The site on this target, a (2Fe-2S) ferredoxin domain-containing protein from Sphingomonadaceae, posed a problem of mixed chemistry. Aliphatic side chains on its strands lay among loops bearing tryptophans, with acidic and basic residues scattered between them. A binder had to cover the nonpolar surface while accommodating the charges beside it.

Target sequence: MRDEVESNWRGAVLVCGKCTRKLRGGFGKHGRTPLATAWRKLGNGKKGRKADFGVIETGCLKLCPKGRVVVVDTRQPDRWLLVEPGTPVEDVAARLGVPSQAKGSG

Starting minibinder, 76 residues: SERKLIAAAVMLLGALINGNTSAVKKVQQMSPEEKKKVVKLFEKFFKDMIKEGGFDKETQKAMAKTKDSMIKEIMS

Folding the sequences together gives this model.
Amino acid sequence: MRDEVESNWRGAVLVCGKCTRKLRGGFGKHGRTPLATAWRKLGNGKKGRKADFGVIETGCLKLCPKGRVVVVDTRQPDRWLLVEPGTPVEDVAARLGVPSQAKGSG
Amino acid sequence: SERKLIAAAVMLLGALINGNTSAVKKVQQMSPEEKKKVVKLFEKFFKDMIKEGGFDKETQKAMAKTKDSMIKEIMS
Repeated sequence: MRDEVESNWRGAVLVCGKCTRKLRGGFGKHGRTPLATAWRKLGNGKKGRKADFGVIETGCLKLCPKGRVVVVDTRQPDRWLLVEPGTPVEDVAARLGVPSQAKGSG
Repeated sequence: SERKLIAAAVMLLGALINGNTSAVKKVQQMSPEEKKKVVKLFEKFFKDMIKEGGFDKETQKAMAKTKDSMIKEIMS
């Protein structure tokens, strides 16, 4: 007997917290913003269950590439993405097929 | 391997989010020792999700109930 869960989340992306701490940022306008923080700002101001995807900073994912951040999409749990510092967050979202906010596209 | 256990726990979190529990059957096929490790990781990722997800109390309660049901099915 299971209750239904109501949220707009279609999935979540997990961002490795250990990788994040080692980089001390690496994203955003001045390269000082952690990836998960920069990603949440992309989400068009929607929060909680109203967001399209969850962005979760978690602990160590047991893969610690030098100078990169490991990201995993819950829809493709075997496909781990290694993200370079300075990569526009829109590009990271596009590579994973995660919905992104694009104003004035076209 | 450790990565496969983590991937299984991520898969379970995704199944919880979508309300699709068919992924539970894949974890049920693991050895008892692997299942214990996957469940531990799943509970950890669930806590991280609740901490950062901004869900209201009713949604958190429903998600926790689903999580517990999935764990019972895995360990059955």

All structures and outcomes here were predicted by a model, and real binding may differ.

At the start, the binder's helix 1 lay along target residues including Leu61, Thr74, Pro77 and Trp80. Helix 3 and the following loop met the target's Trp9, Arg49 and the strand from Ile56 to Thr58. Each variant made swaps in the working design, meaning the best binder so far, and was compared with it.

## Variant 1: R3H, V10A

The binder with R3H and V10A was predicted to be comparable to the start. In helix 1, His3 kept arginine's contact with target Trp80 and added a hydrogen bond to the backbone of target Asp78. Ala10 only grazed the target patch of Leu14, Val72, Thr74 and Pro77 that valine had covered. A gain may have offset a loss, and the starting design was retained.

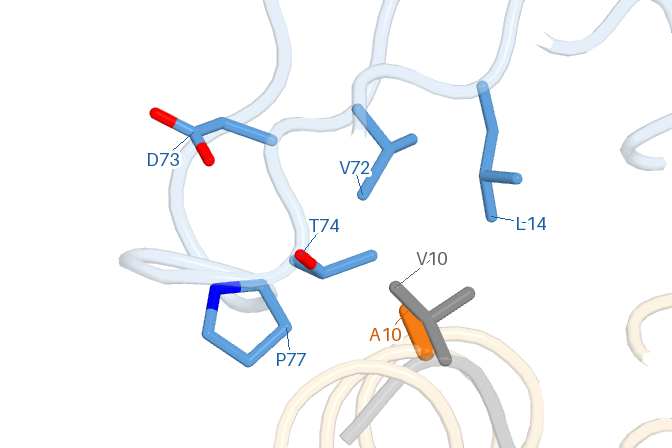
V10A beside target Leu14, Val72, Thr74 and Pro77, with the old side chain gray, the new one orange and target residues blue. Each close-up shows one of several predicted models, with close polar atoms joined by dashes; a bond that most other predictions lack is treated as absent in the text.

## Variant 2: R3H, T66R

With R3H and T66R, predicted binding increased. Binder His3 again lay against target Trp80 and bonded to the Asp78 backbone. Position 66, in helix 4, had no stable target contact before or after, and binder Asp48 lost its hydrogen bond to target Thr58. The histidine's bond was a plausible cause, though neither swap was tested alone. Both entered the working design.

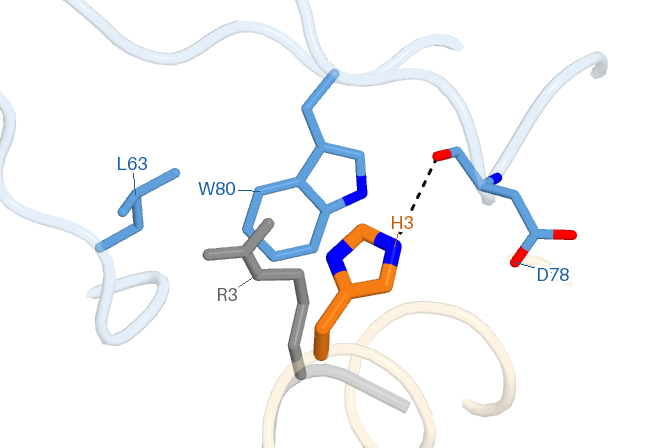
R3H with target Leu63, Asp78 and Trp80.

## Variant 3: A7S, G53A

A7S and G53A left the modelled interaction about as strong as before. In helix 1, Ser7 traded alanine's packing against target Pro77 and Asp78 for hydrogen bonds to Trp80 and the Pro77 backbone. In helix 3, Ala53 kept the backbone bond to target Gly48 and reached Trp9. The new bonds may only have repaid the cost of taking a hydroxyl out of water. Neither swap was kept.

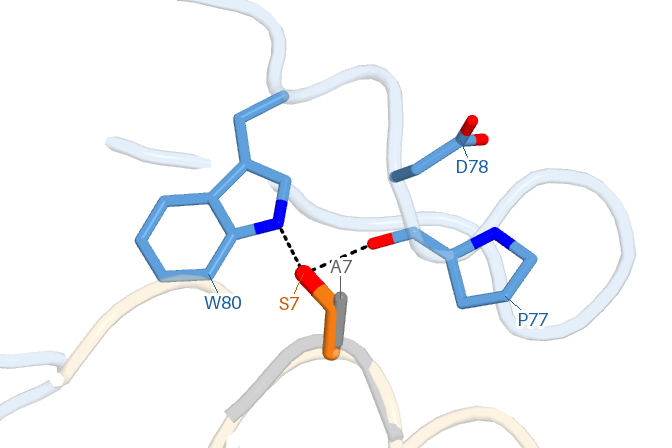
A7S near target Pro77, Asp78 and Trp80.

## Variant 4: G14N

For predicted binding, G14N was neutral. Glycine in helix 1 had scarcely reached target Thr74, whereas asparagine hydrogen-bonded to it and also touched Arg75. However, binder Val10 lost contact with target Val72, and binder Leu13 with target Leu14, which may have cancelled the benefit. The swap was set aside.

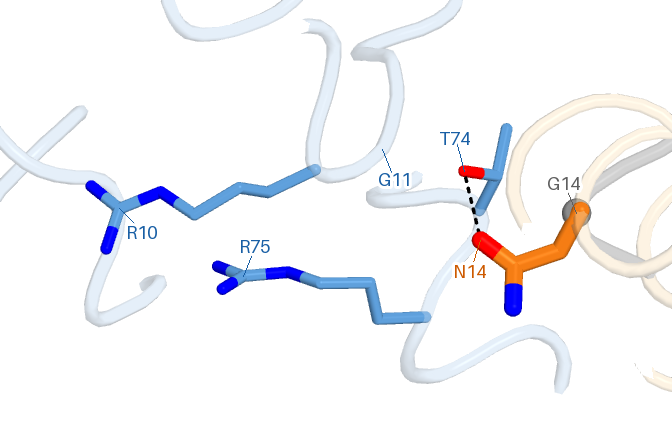
G14N with target Arg10, Gly11, Thr74 and Arg75.

## Variant 5: E52Q

E52Q gave a stronger predicted binder than the working design. Glutamate in helix 3 had formed a salt bridge with target Arg40 but also sat near the negative charge of target Glu57. Glutamine hydrogen-bonded to Arg40, kept the bond to the Glu57 backbone and added packing against target Ile56. The neutral amide probably relieved repulsion while preserving the polar contacts. E52Q was carried forward.

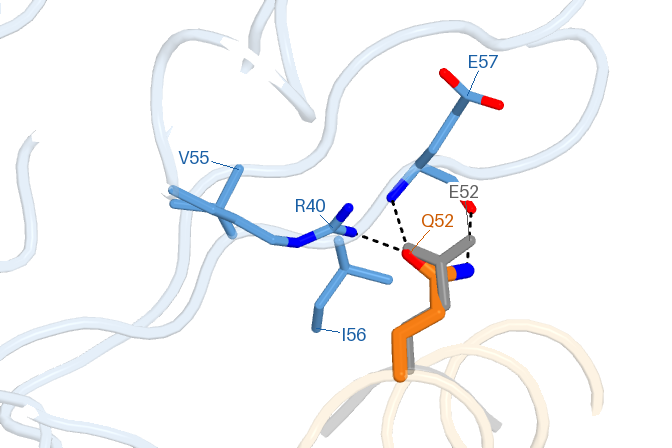
E52Q beside target Arg40, Ile56 and Glu57.

## Variant 6: G53A

G53A alone brought no real change in computed binding. Glycine in helix 3 had only brushed target Trp9 and Gly48 in this working design. Alanine rested against Trp9 and made a backbone hydrogen bond with Gly48. As in variant 3, there seemed to be room for a methyl group but little reward, so glycine stayed.

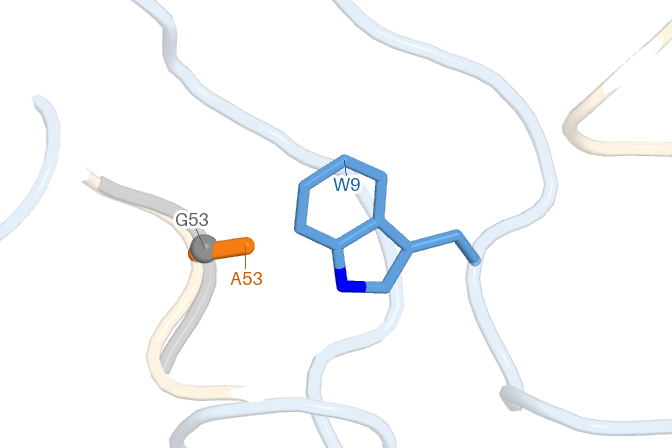
G53A next to target Trp9.

## Variant 7: I17Q, F45K, F55R

Together, I17Q, F45K and F55R severely undermined the predicted interaction. Binder Ile17 had covered target Trp9 and Gly11, binder Phe45 target Leu14, Thr58 and Leu61, and binder Phe55 target Trp9, Gly48 and Arg49. The variant could not be placed reliably, so its contacts were unknown. Putting polar or charged groups at three hydrophobic positions probably stripped away much of the nonpolar interface, though no single swap could be blamed. All were discarded.

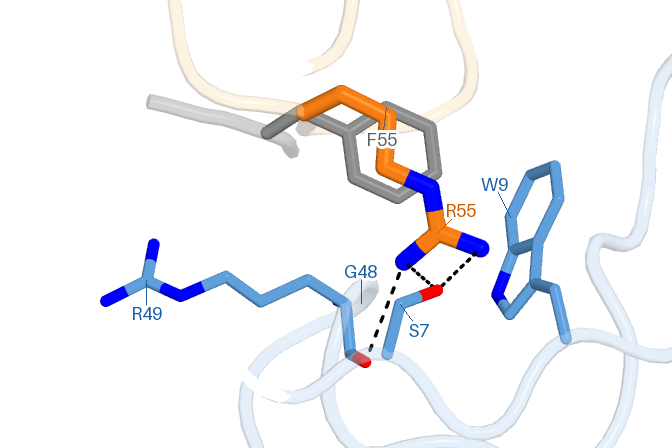
F55R with target Ser7, Trp9, Gly48 and Arg49.

## Variant 8: H3F, L13Y, I17A

The helix 1 swaps H3F, L13Y and I17A were highly detrimental to modelled binding. Phe3 stayed on target Trp80 but exchanged Asp78 for Leu63. Binder Tyr13 added target Leu14 to its Thr74 contact, while binder Ala17 kept target Trp9 and lost Gly11.

Elsewhere, binder Glu2 gained a salt bridge with target Lys62, but binder Met49 left target Ile56, and helix 4 left target Val5. Redistributing bulk along helix 1 may have shifted the whole binder. The set was dropped.

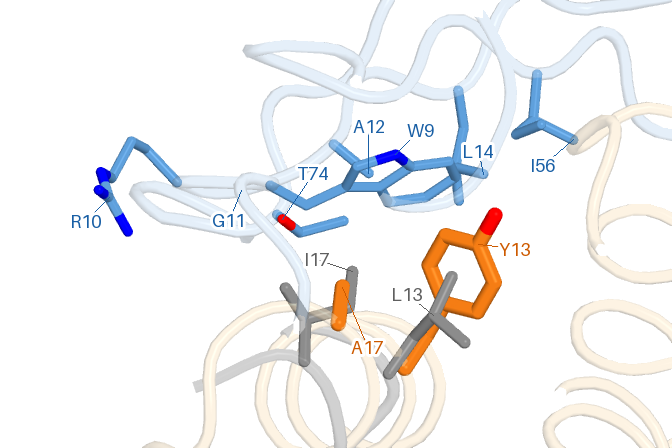
L13Y and I17A among target Trp9, Gly11, Leu14 and Thr74.

## Variant 9: F55Y, K61A

The binder carrying F55Y and K61A was predicted to be weaker than the working design. In the loop, Tyr55 retained target Trp9 and Arg49 but lost Gly48, and binder Arg66 lost target Val5. Position 61 in helix 4 had no lasting target contact with either residue. The added hydroxyl may have fitted poorly, although an indirect effect of K61A remained possible. Neither was adopted.

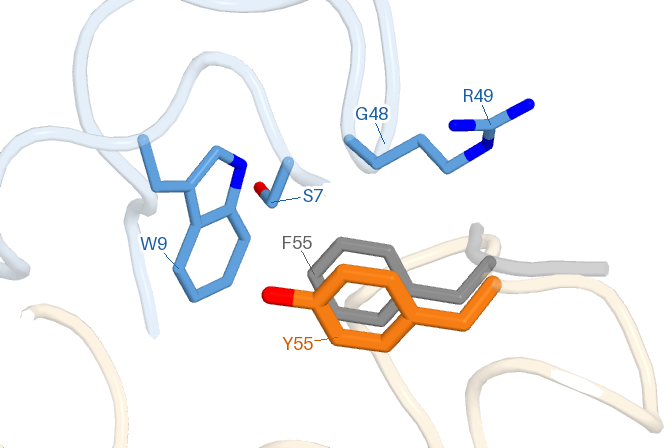
F55Y near target Trp9, Gly48 and Arg49.

## Variant 10: V10I, D56W, K65N

Expected binding was essentially unchanged by V10I, D56W and K65N. Binder Ile10 covered the same patch as valine, and Trp56 in the loop leaned on target Arg49, which aspartate had hardly touched. In helix 4, Asn65 gave up lysine's salt bridge with target Asp3. Nearby, the binder gained contacts with target Glu6, Ser7 and the Arg49 backbone but lost one with Gly48. These changes may have balanced, and the working design stood.

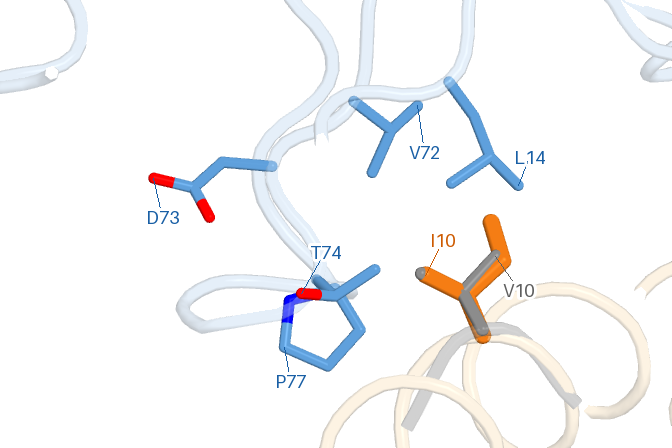
V10I against target Leu14, Val72, Thr74 and Pro77.

## Variant 11: M11Y

The computed interaction was undisturbed by M11Y. Methionine and tyrosine at this helix 1 position both rested on target Pro77. Aromatic rings often pair well with proline, but this one found no additional partner and apparently did the same job. Methionine was retained.

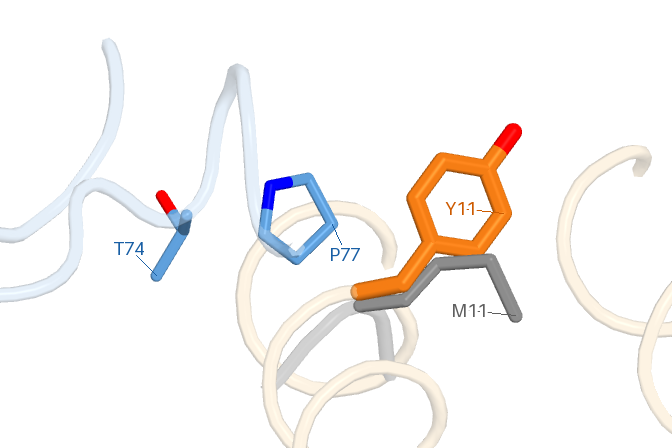
M11Y with target Thr74 and Pro77.

## Variant 12: G14N

Tried again, now with E52Q present, G14N was neutral for predicted binding. Binder Asn14 once more replaced glycine's marginal contact with a hydrogen bond to target Thr74 and packing against Thr74 and Arg75. Binder Val10 again lost target Val72, and binder His3 lost target Asp78. The repetition suggested a trade-off along helix 1, and the swap was not kept.

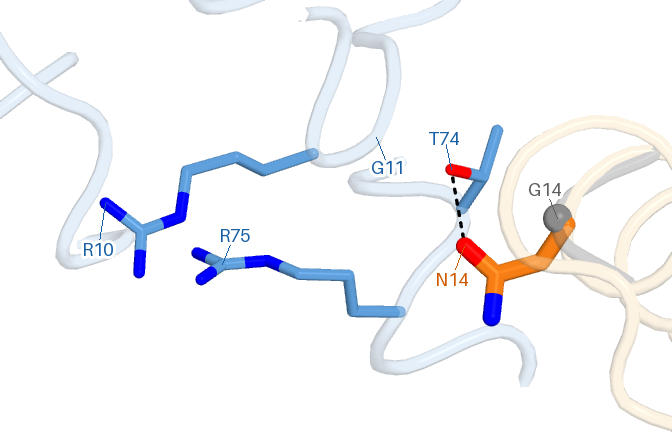
G14N beside target Thr74 and Arg75.

## Variant 13: V10S, M49Y

V10S with M49Y made a far weaker predicted binder. Ser10 in helix 1 only skimmed the largely nonpolar patch that valine had covered. Tyr49 in helix 3 kept methionine's partners, target Trp9 and Ile56, yet binder Phe55 lost target Gly48 and helix 4 lost target Val5. A poorly satisfied serine hydroxyl, an oversized ring at position 49, or both could have been responsible. The pair was rejected.

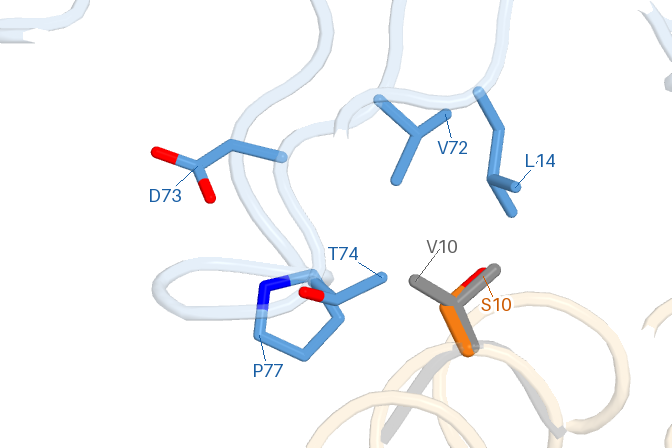
V10S near target Leu14, Val72, Thr74 and Pro77.

## Variant 14: F55N

With F55N, modelled binding decreased. Asparagine in the binder's loop still touched target Gly48 and Arg49 and added a hydrogen bond to the Arg49 backbone, but it lost Trp9. Binder Ile17 gained target Ala12, while binder His3 lost target Asp78. This single swap suggested that the phenyl ring's fit against tryptophan was worth more than the new bond. Phe55 stayed.

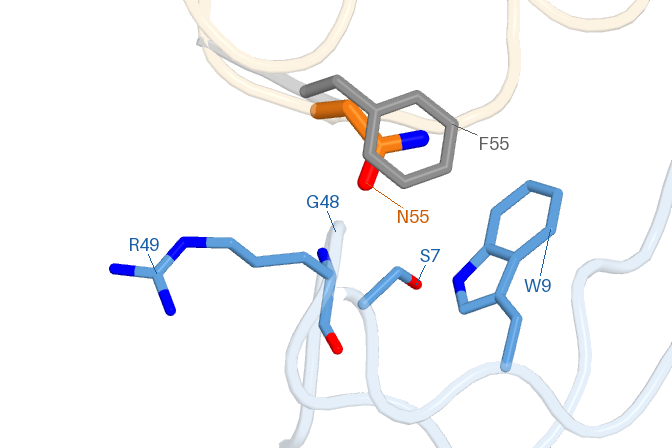
F55N with target Trp9, Gly48 and Arg49.

## Variant 15: G14N, E33K, T59L

G14N, E33K and T59L reinforced the predicted interaction. In helix 4, threonine had made only glancing contact with target Glu6 and Arg49, whereas Leu59 settled against both, along with Val5 and Ser7. Binder Arg66 formed a salt bridge with target Glu6, as it and binder Met63 left Val5. Binder Asn14 bonded to target Thr74 as before, and position 33 in helix 3 made no steady contact either way.

Because G14N alone had twice been neutral, leucine's larger nonpolar surface was the likeliest cause, though it was not isolated. All three swaps joined the working design.

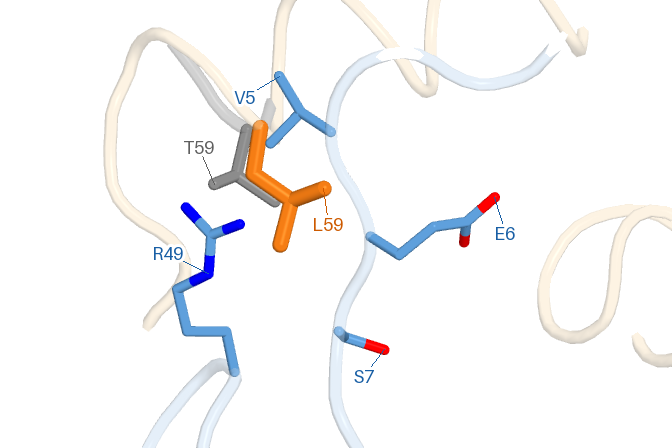
T59L among target Val5, Glu6, Ser7 and Arg49.

## Variant 16: V10A, G19A, K72R

For computed binding, V10A, G19A and K72R were jointly neutral. Binder Ala10 kept target Thr74 but lost Leu14 and Pro77, and binder Met11 also lost Pro77. Ala19, in a binder loop, just reached target Glu6, while position 72 in helix 4 remained without a stable partner. The contacts did not explain why the lost packing cost so little. None was carried forward.

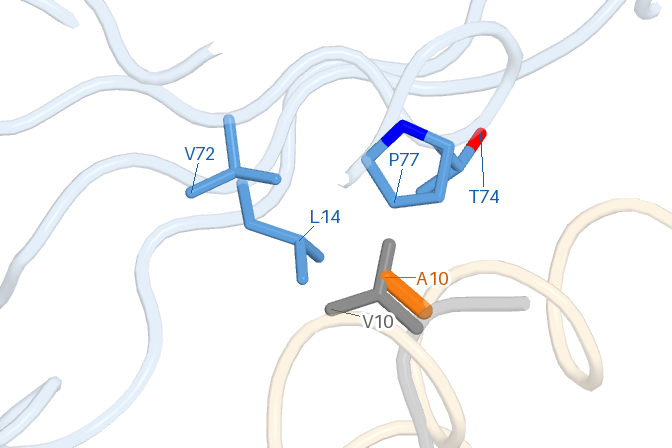
V10A with target Leu14, Val72, Thr74 and Pro77.

## Variant 17: E2N

The E2N binder was predicted to be on a par with the working design. Glutamate at the start of helix 1 had lain against target Lys62 without a salt bridge, and asparagine nearly lost that contact. This pairing apparently contributed little despite its opposite charges. Glu2 remained.

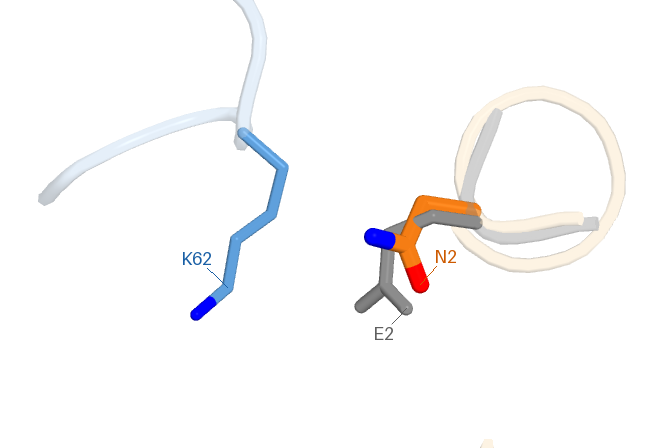
E2N next to target Lys62.

## Variant 18: D48F

D48F produced no appreciable change in expected binding. In helix 3, phenylalanine kept aspartate's contact with target Thr58 and extended to Gly59, while binder Ala62 gained target Val5. Threonine and glycine may have offered too little nonpolar surface to reward a large ring. The swap was not adopted.

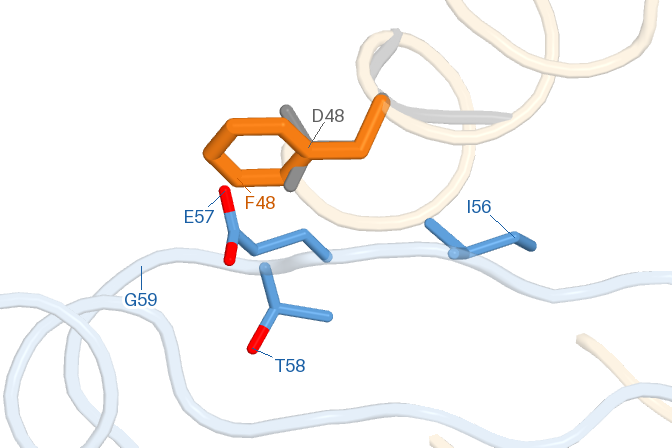
D48F beside target Glu57, Thr58 and Gly59.

## The final design and what the target wanted

The best design was variant 15, which carried R3H, G14N, E33K, E52Q, T59L and T66R. It was predicted to bind far better than the start, with a confidently modelled interface.

Final sequence: SEHKLIAAAVMLLNALINGNTSAVKKVQQMSPKEKKKVVKLFEKFFKDMIKQGGFDKELQKAMAKRKDSMIKEIMS

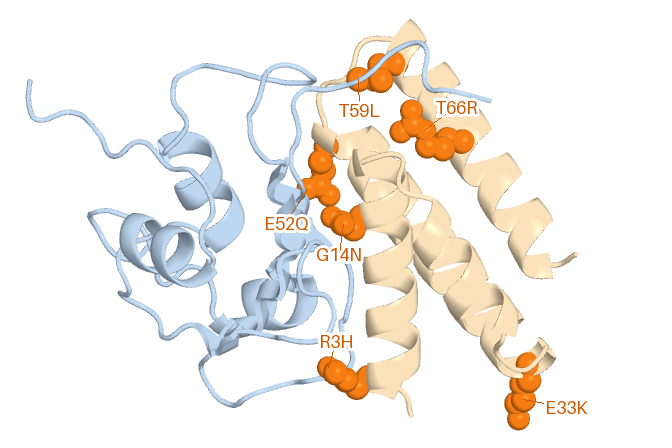
The whole final complex, with the target pale blue, the binder pale orange and side chains that differ from the start as orange spheres.

The predictions favored a hydrophobic core, with binder Ile17, Met49 and Phe55 around target Trp9, and binder Phe45 over target Leu14 and Leu61. Of these, only Phe55 was probed by a single swap. Binder Ile6, never varied, covered target Leu61, Lys62 and Trp80. Leucine at binder position 59 appeared to extend the packing onto the target's N-terminal loop, and position 10 accepted alanine, valine or isoleucine in the combinations tried.

Among polar positions, the clearest predicted preference was for a neutral amide at binder position 52, between target Arg40 and Glu57. Binder His3 on target Trp80, binder Asn14 on target Thr74 and binder Arg66 by target Glu6 belonged to favorable combinations, without evidence that each helped alone.

The predictions argued against making the core polar or charged, and against exchanging Phe55 for a small hydrogen-bonding residue. Tyrosine at binder positions 13, 49 or 55, serine at 10 and alanine at 17 appeared only in unfavorable combinations and warranted caution. Extra bulk at positions 11, 48, 53 or 56 brought no predicted gain.